Swaps in a minibinder against a Streptomyces oxidoreductase

The target was an LLM class flavin-dependent oxidoreductase from an unclassified Streptomyces, possibly a single domain of it. Its site comprised a strand from H105 to P110, the preceding loop residue R104, and a helical surface from L115 to T133.

Target sequence: ARTGRLYDGWLPYPPDPADYRTGLHDIHQAATAAGRTPEAITPALFVTVRIDDDPRTARAALDDYARATYGMPLAELEKIQAVVAGTAEQVAQRLSRYVTAGARHLITRPAALNLRAQREQMERVAALIPDLTTPSPPRTRVRPGQ

Starting binder, 70 residues: GVGVYIVFIGLLSILIYDDDDDYDDKVEVEIEVDLDEEELEEFLEFIKYLIKFLKENGINFKMKIKIKIN

Predicted starting complex, target first:
């Protein structure tokens, strides 16, 4: 099935939600041209996340992860795949832009290099779930400049 | 320890269902970890926390957990 554990042998991770929206439209057009219902496709996103109350700490940790895992600094990695570091509010806002762009299956990888950090980041990502489901109640921490 | 090398596969998958009749499961959580025996108790406490958190927020969910014990 298309919605197996991983999205049917490919896993999109565009660095910009606008690129995701464009890619999804292309997939929908291809599905329609093939005689398939576009809504039968569960749109997935692979995204690497790091959450910290201090956004500079979150970014530094993601940079460490990028260097350890990909051999490149975060500044280069973020040009080629979906990665996000920041406060819980910033990360939720970024992920919500992908959801608005059409993503419905968010496959999140904690940017963590040891078990303790992995678990802590999974807890923090799980805490974002209410912000990502629709409809969402207003949140005091979601918009800049409250 | 050895468990640290294995834990790196923790993924948290969130499926968001929108505007259809399959809305009874709004979230699917998939967790895959490779742990040693000392790490298992701590992981189970996290799972308990996650289940409680999702229930308290009124979120219908399915959860799939795969644990390999070294």
């Amino acid at each position: 099935a298309r919605t197996g554990r991983l999205y049917d042998g490919w896993l999109p991770y565009p660095p910009d939600p606008a690129d995701y929206r464009t890619g999804l439209h292309d997939i929908h057009q291809a599905a329609t041209a093939a005689g398939r219902t576009p809504e039968a496709i569960t749109p997935a996103l692979f995204v690497t996340v790091r959450i910290d109350d201090d956004p500079r700490t979150a970014r530094a940790a993601l940079d460490d992860y990028a260097r350890a895992t990909y051999g490149m600094p975060l500044a280069e990695l973020e040009k080629i795949q979906a990665v996000v570091a920041g406060t819980a509010e910033q990360v939720a806002q970024r992920l919500s832009r992908y959801v608005t762009a059409g993503a419905r299956h968010l496959i999140t990888r904690p940017a963590a290099l040891n078990l303790r950090a992995q678990r802590e980041q999974m807890e923090r990502v799980a805490a974002l779930i209410p912000d990502l489901t629709t409809p969402s109640p207003p949140r005091t921490r979601v918009r800049p400049g409250q | 320890g050895v468990g640290v090398y294995i834990v790196f596969i923790g993924l948290l998958s969130i499926l968001i269902y929108d505007d259809d009749d399959d809305y009874d499961d709004k979230v699917e959580v998939e967790i895959e970890v490779d742990l040693d025996e000392e790490e298992l108790e701590e992981f189970l406490e996290f799972i308990k926390y996650l289940i409680k958190f999702l229930k308290e927020n009124g979120i219908n969910f399915k959860m799939k957990i795969k644990i390999k014990i070294n």

All structures and outcomes here were computed, and remain predictions untested by experiment. Swap positions always refer to the binder.

1. G to L at position 10 and L to T at position 12, in the first strand, with N to I at position 57, in the helix, ranked worse than the start. Neither design had a reliable placement on the target, so contacts could not explain the difference.

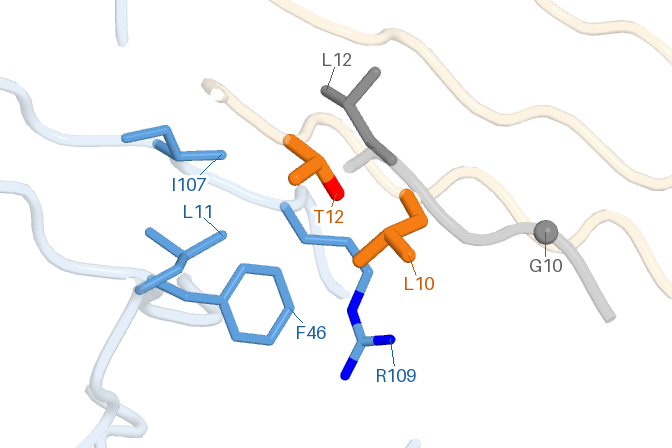
The swaps at positions 10 and 12 near target L11, F46, I107 and R109, with the old binder laid onto the new pose (old side chains gray, new ones orange, target residues blue). These views use one predicted model apiece and draw its polar contacts as dashes; the text counts only contacts that most of the models share.

2. F to N at position 8, I to E at position 16 and E to N at position 32 also ranked worse. The first two made hydrophobic strand positions polar, but the binder's placement stayed uncertain, as did the cause.

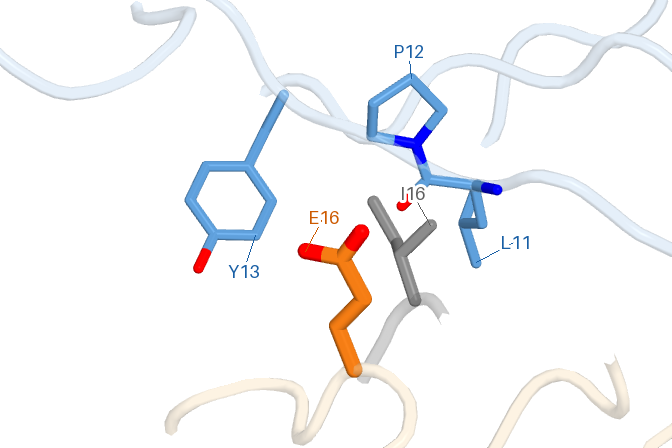
I to E at position 16 near target L11, P12 and Y13, with the old binder laid onto the new pose.

3. Y to F at positions 23 and 49, with E to K at position 41, left the ranking about unchanged. Removing the hydroxyls and reversing a helix charge produced no dependable binding mode.

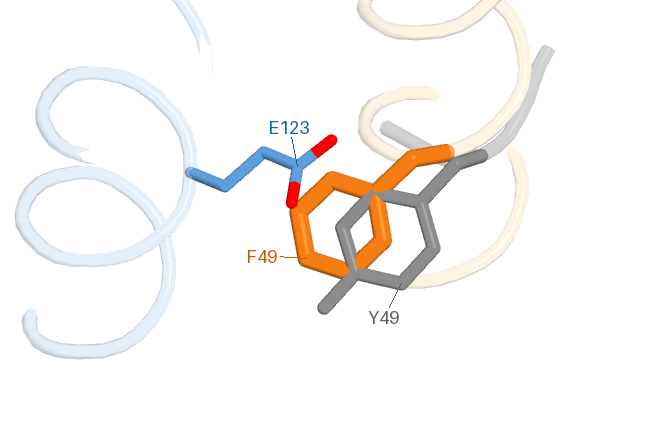
Y to F at position 49 near target E123.

4. E to D at position 32 and L to Q at position 35, in the second strand, were predicted to impair binding. There was again no trustworthy interface to interpret, and the starting design was kept.

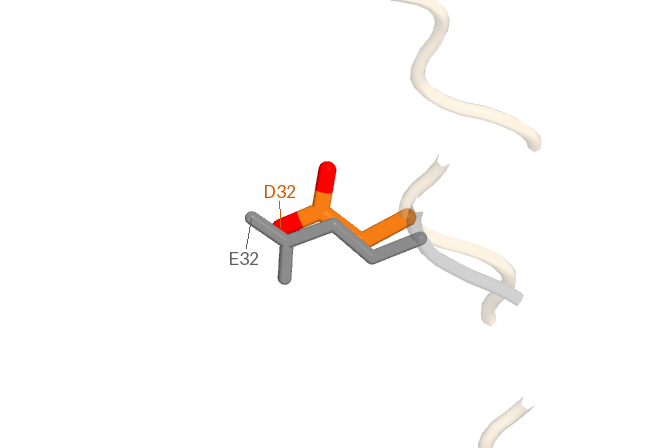
E to D at position 32, with the old binder laid onto the new pose and no target residue close enough to draw.

5. Y to N at position 5, D to L at position 25 and E to D at position 42 ranked far better, giving the best design so far. The binder now had a defined placement. Its loop residue N5 made no lasting contact, its second-strand L25 grazed target I129, and its helix residue D42 brushed target R119. Removing a charge beside the hydrophobic I129 may have helped, but no swap was tested alone.

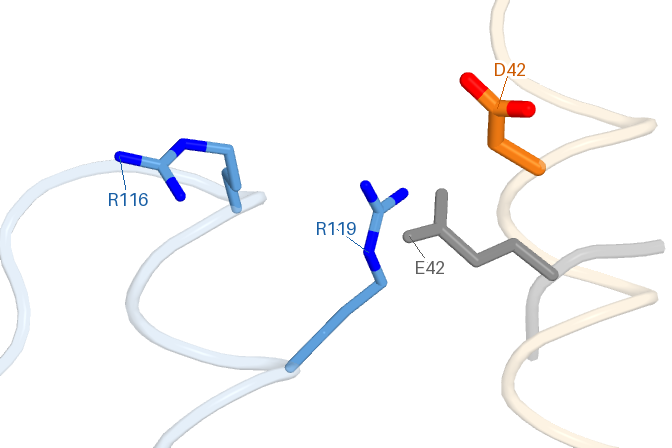
E to D at position 42 near target R116 and R119.

6. With D to E at position 42 and K to E at position 52, both in the helix, the mutant was predicted to bind far worse. The longer binder E42 formed a salt bridge with target R119, while position 52 had no stable contact before or after. The binder shifted, bringing its D18 against target R104 but pulling its F8 off target L115, Q118 and M122. That lost packing may have outweighed the gains.

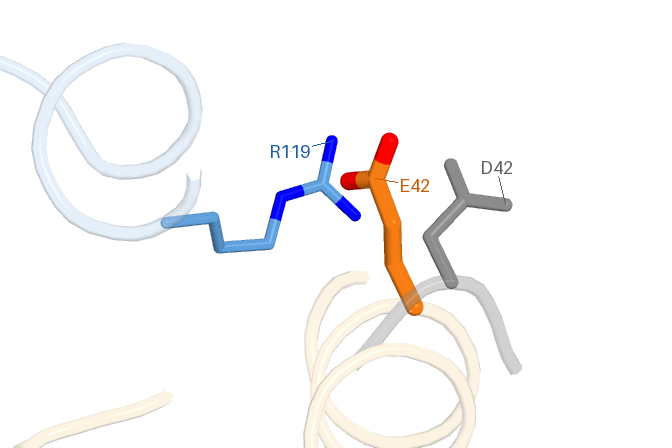
D to E at position 42 near target R119.

7. V to N at position 2 and G to R at position 10 ranked far worse. Binder V2, in a loop, had made no consistent contact, whereas binder G10 had lain close to target T108, R109, P110 and M122. The mutant could no longer be placed reliably, perhaps because arginine was too bulky for that space.

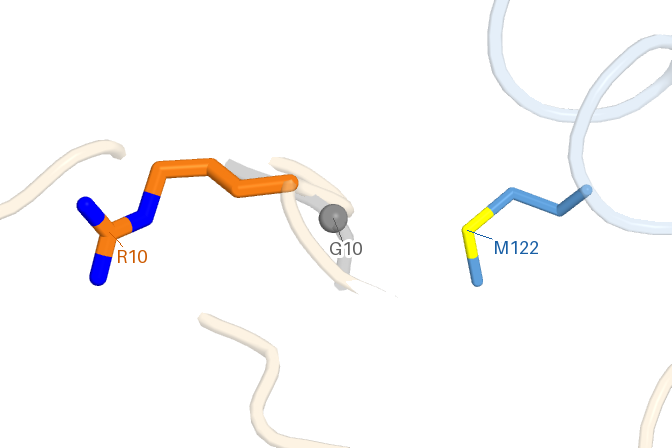
G to R at position 10 near target M122.

8. V to I at position 27 and Y to A at position 49 were predicted to impair binding greatly. The larger binder I27 rested on target I129 and T133, where valine had only skimmed I129, but alanine lost the tyrosine's contact with target E123. The binder moved, and its S13, I14 and F53 left target I107, L132 and A126, respectively. The tyrosine may have helped seat the helix.

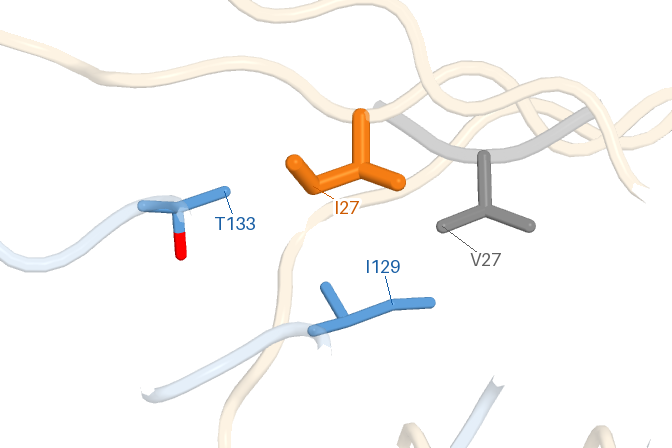
V to I at position 27 near target I129 and T133.

9. L to H at position 15 and L to F at position 54 were predicted to improve binding, and both were carried forward in the best design so far. Binder H15, in the first strand, kept the leucine's packing against target H105 and added a hydrogen bond to it. In the helix, L54 had only grazed target I129, whereas F54 lay against target A126, whose small side chain plausibly left room for a ring. Binder F53 also gained contact with target P130. Either swap, or both, could have accounted for the gain.

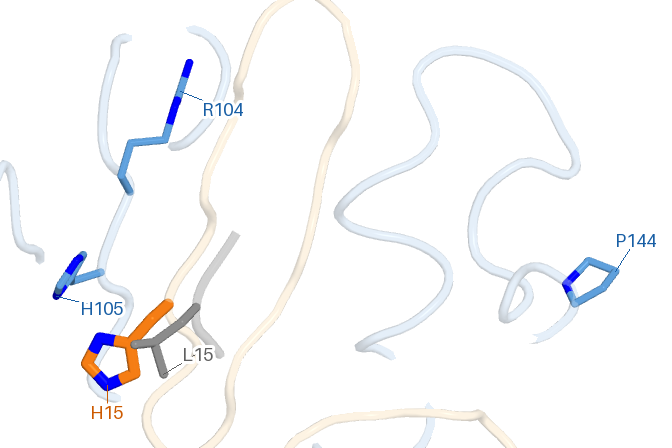
L to H at position 15 near target R104, H105 and P144.

10. G to R at position 10 and Y to D at position 49 ranked far worse than mutant 9. The binder lost its defined placement. Possible causes were crowding at position 10 and an acid replacing the ring that had rested on the acidic target E123.

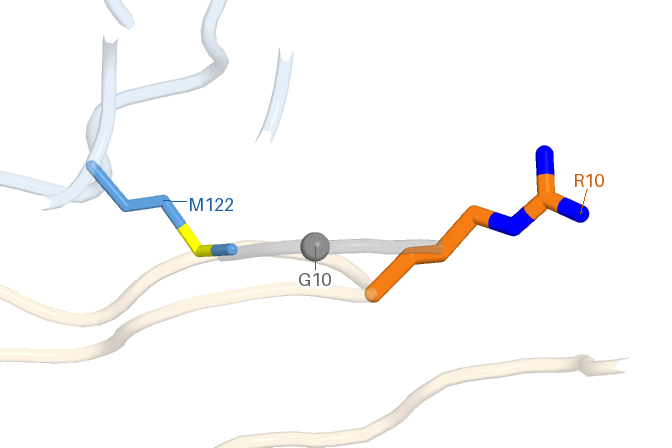
G to R at position 10 near target M122.

11. Combining G to R at position 10, L to M at position 12 and Y to D at position 49 gave a mutant predicted to bind far worse. Binder R10 made only glancing contacts. Binder M12 kept the leucine's backbone hydrogen bonds with target T108 and its contact with V125, but traded A126 and I129 for M122. Binder D49 left target E123 for a salt bridge with R119. In the shifted complex, binder F8 lost target Q118 and M122, and binder L50 lost E123.

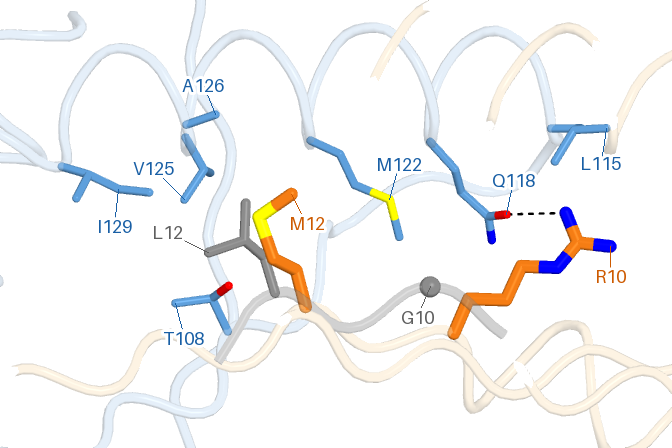
The swaps at positions 10 and 12 near target T108, L115, Q118, M122, V125, A126 and I129.

12. I to L at position 14 and Y to Q at position 49 ranked far worse. Binder L14 preserved the backbone pairing with target L106 and the contact with I129, and additionally packed against L106. Binder Q49 moved from target E123 to R119. As the binder slid, its F46 gained target L115 and Q118, but its F8 and F46 both left M122, and its V27 left I129. Even a neutral replacement for the tyrosine thus coincided with displacement.

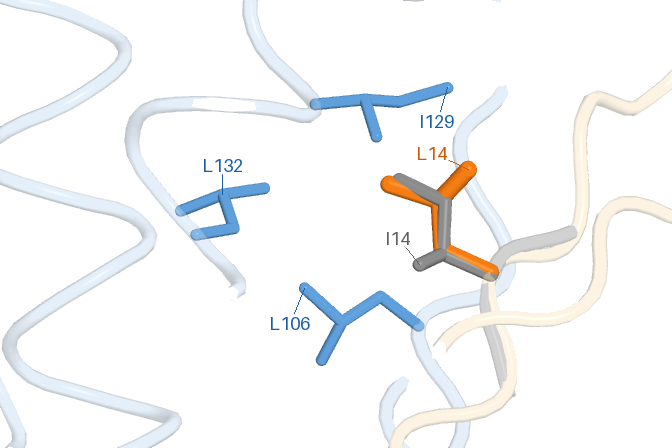
I to L at position 14 near target L106, I129 and L132.

13. L to M at position 12 and D to E at position 42 made no appreciable difference to the ranking and were not kept. The flexible, hydrophobic methionine retained the bonds to target T108 and the packing on V125, A126 and I129, and also reached M122. Binder E42 again bridged to target R119, without evident benefit. Its tolerance here suggested that the swap at position 52 had contributed to the decline in mutant 6.

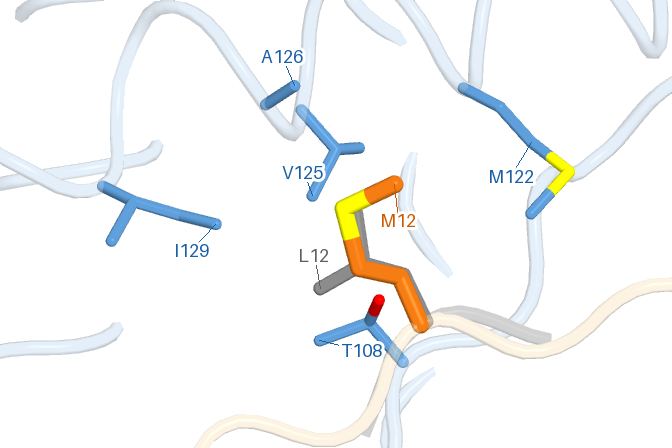
L to M at position 12 near target T108, M122, V125, A126 and I129.

14. The ranking also held about level with S to V at position 13, I to A at position 31 and I to L at position 59, none of which was kept. Binder V13 still contacted target I107, and the loop residue L59 still contacted target I129. Alanine lost the isoleucine's packing on target M122, but binder L12 gained contact there, perhaps compensating.

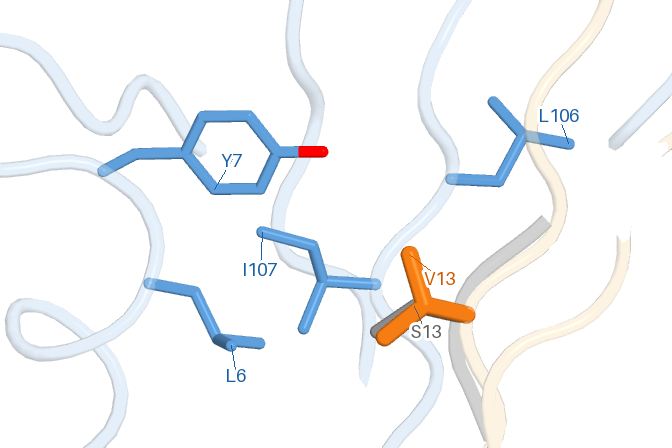
S to V at position 13 near target L6, Y7, L106 and I107.

15. G to R at position 10, L to M at position 12 and D to E at position 42 were predicted to impair binding greatly. Only the arginine distinguished this mutant from mutant 13, isolating it as the cause. Binder R10 lay against target L115, Q118 and M122 and hydrogen-bonded to Q118, while binder F8 lost that same patch. The arginine appeared to displace a ring better suited to this largely hydrophobic surface.

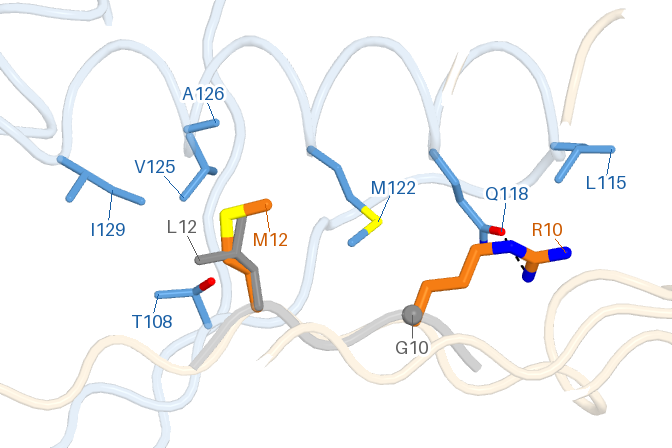
The swaps at positions 10 and 12 near target T108, L115, Q118, M122, V125, A126 and I129.

16. V to N at position 2, F to M at position 46 and Y to D at position 49 ranked far worse. Position 2 still had no lasting contact. Binder F46 had spanned target R119, M122 and E123, but methionine reached only R119, to which binder D49 also turned, forming a salt bridge. The binder shifted, its F8 and L50 left target M122 and E123, respectively, and its H15 lost the hydrogen bond to target H105. Removing both rings probably unseated the helix.

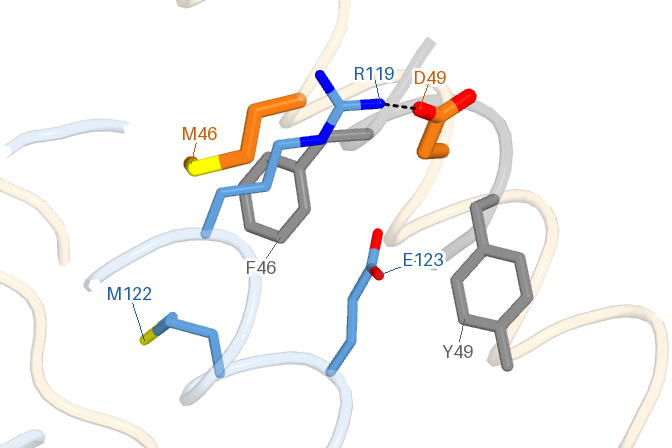
The swaps at positions 46 and 49 near target R119, M122 and E123.

17. With Y to G at position 23, E to D at position 30 and D to E at position 42, the mutant was predicted to bind worse. Glycine, which generally destabilizes strands, lost the tyrosine's contact with target T133, while position 30 stayed off the interface. Binder E42 formed a salt bridge and a backbone hydrogen bond with target R119. Binder I16 gained target L106, but binder L50 lost target E123. The missing tyrosine was a plausible, though unisolated, cause.

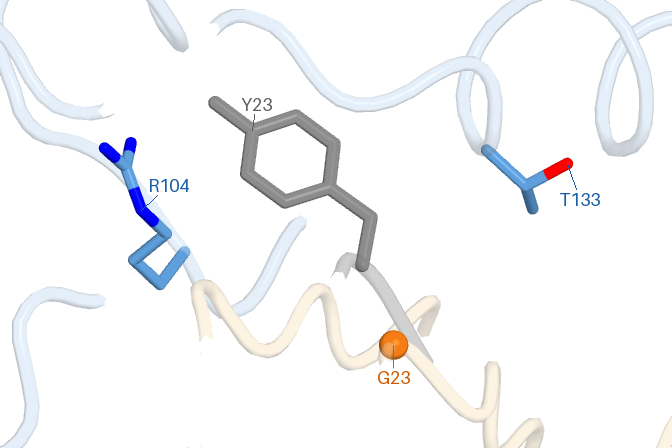
Y to G at position 23 near target R104 and T133.

Mutant 9 was the best design overall, ranking far better than the start with a confidently predicted interface. It carried N5, H15, L25, D42 and F54.

Final binder: GVGVNIVFIGLLSIHIYDDDDDYDLKVEVEIEVDLDEEELEDFLEFIKYLIKFFKENGINFKMKIKIKIN

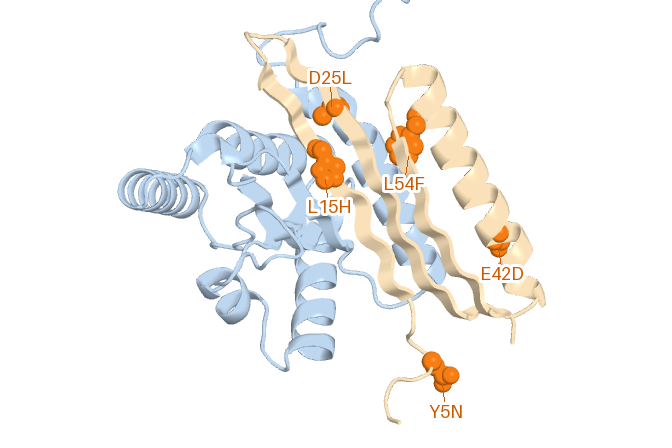
The final complex, with the target pale blue, the binder pale orange and side chains differing from the start as orange spheres.

The predictions favored a binder that extended the target's sheet and covered the adjacent helical surface. Binder L12, I14 and I16 paired through their backbones with target T108, L106 and R104, respectively, and supplied hydrophobic packing. Beside them, binder H15 hydrogen-bonded to target H105, and binder D18 formed a salt bridge with target R104. Hydrophobic side chains at binder positions 12, 14, 25, 27 and 59 surrounded target I129.

Aromatic rings appeared to suit the helical surface: binder F8 on target L115, Q118 and M122; F46 on R119, M122 and E123; Y49 on E123; F53 and F54 around A126; and Y23 on T133. Conservative changes at positions 12, 13 and 59 were tolerated in combination with other swaps.

The predictions favored keeping glycine at position 10 and, most clearly, avoiding arginine there. They also disfavored small or polar replacements for binder Y49, although these were never tested alone. A salt bridge to target R119 brought no evident gain, and never made up for lost aromatic packing.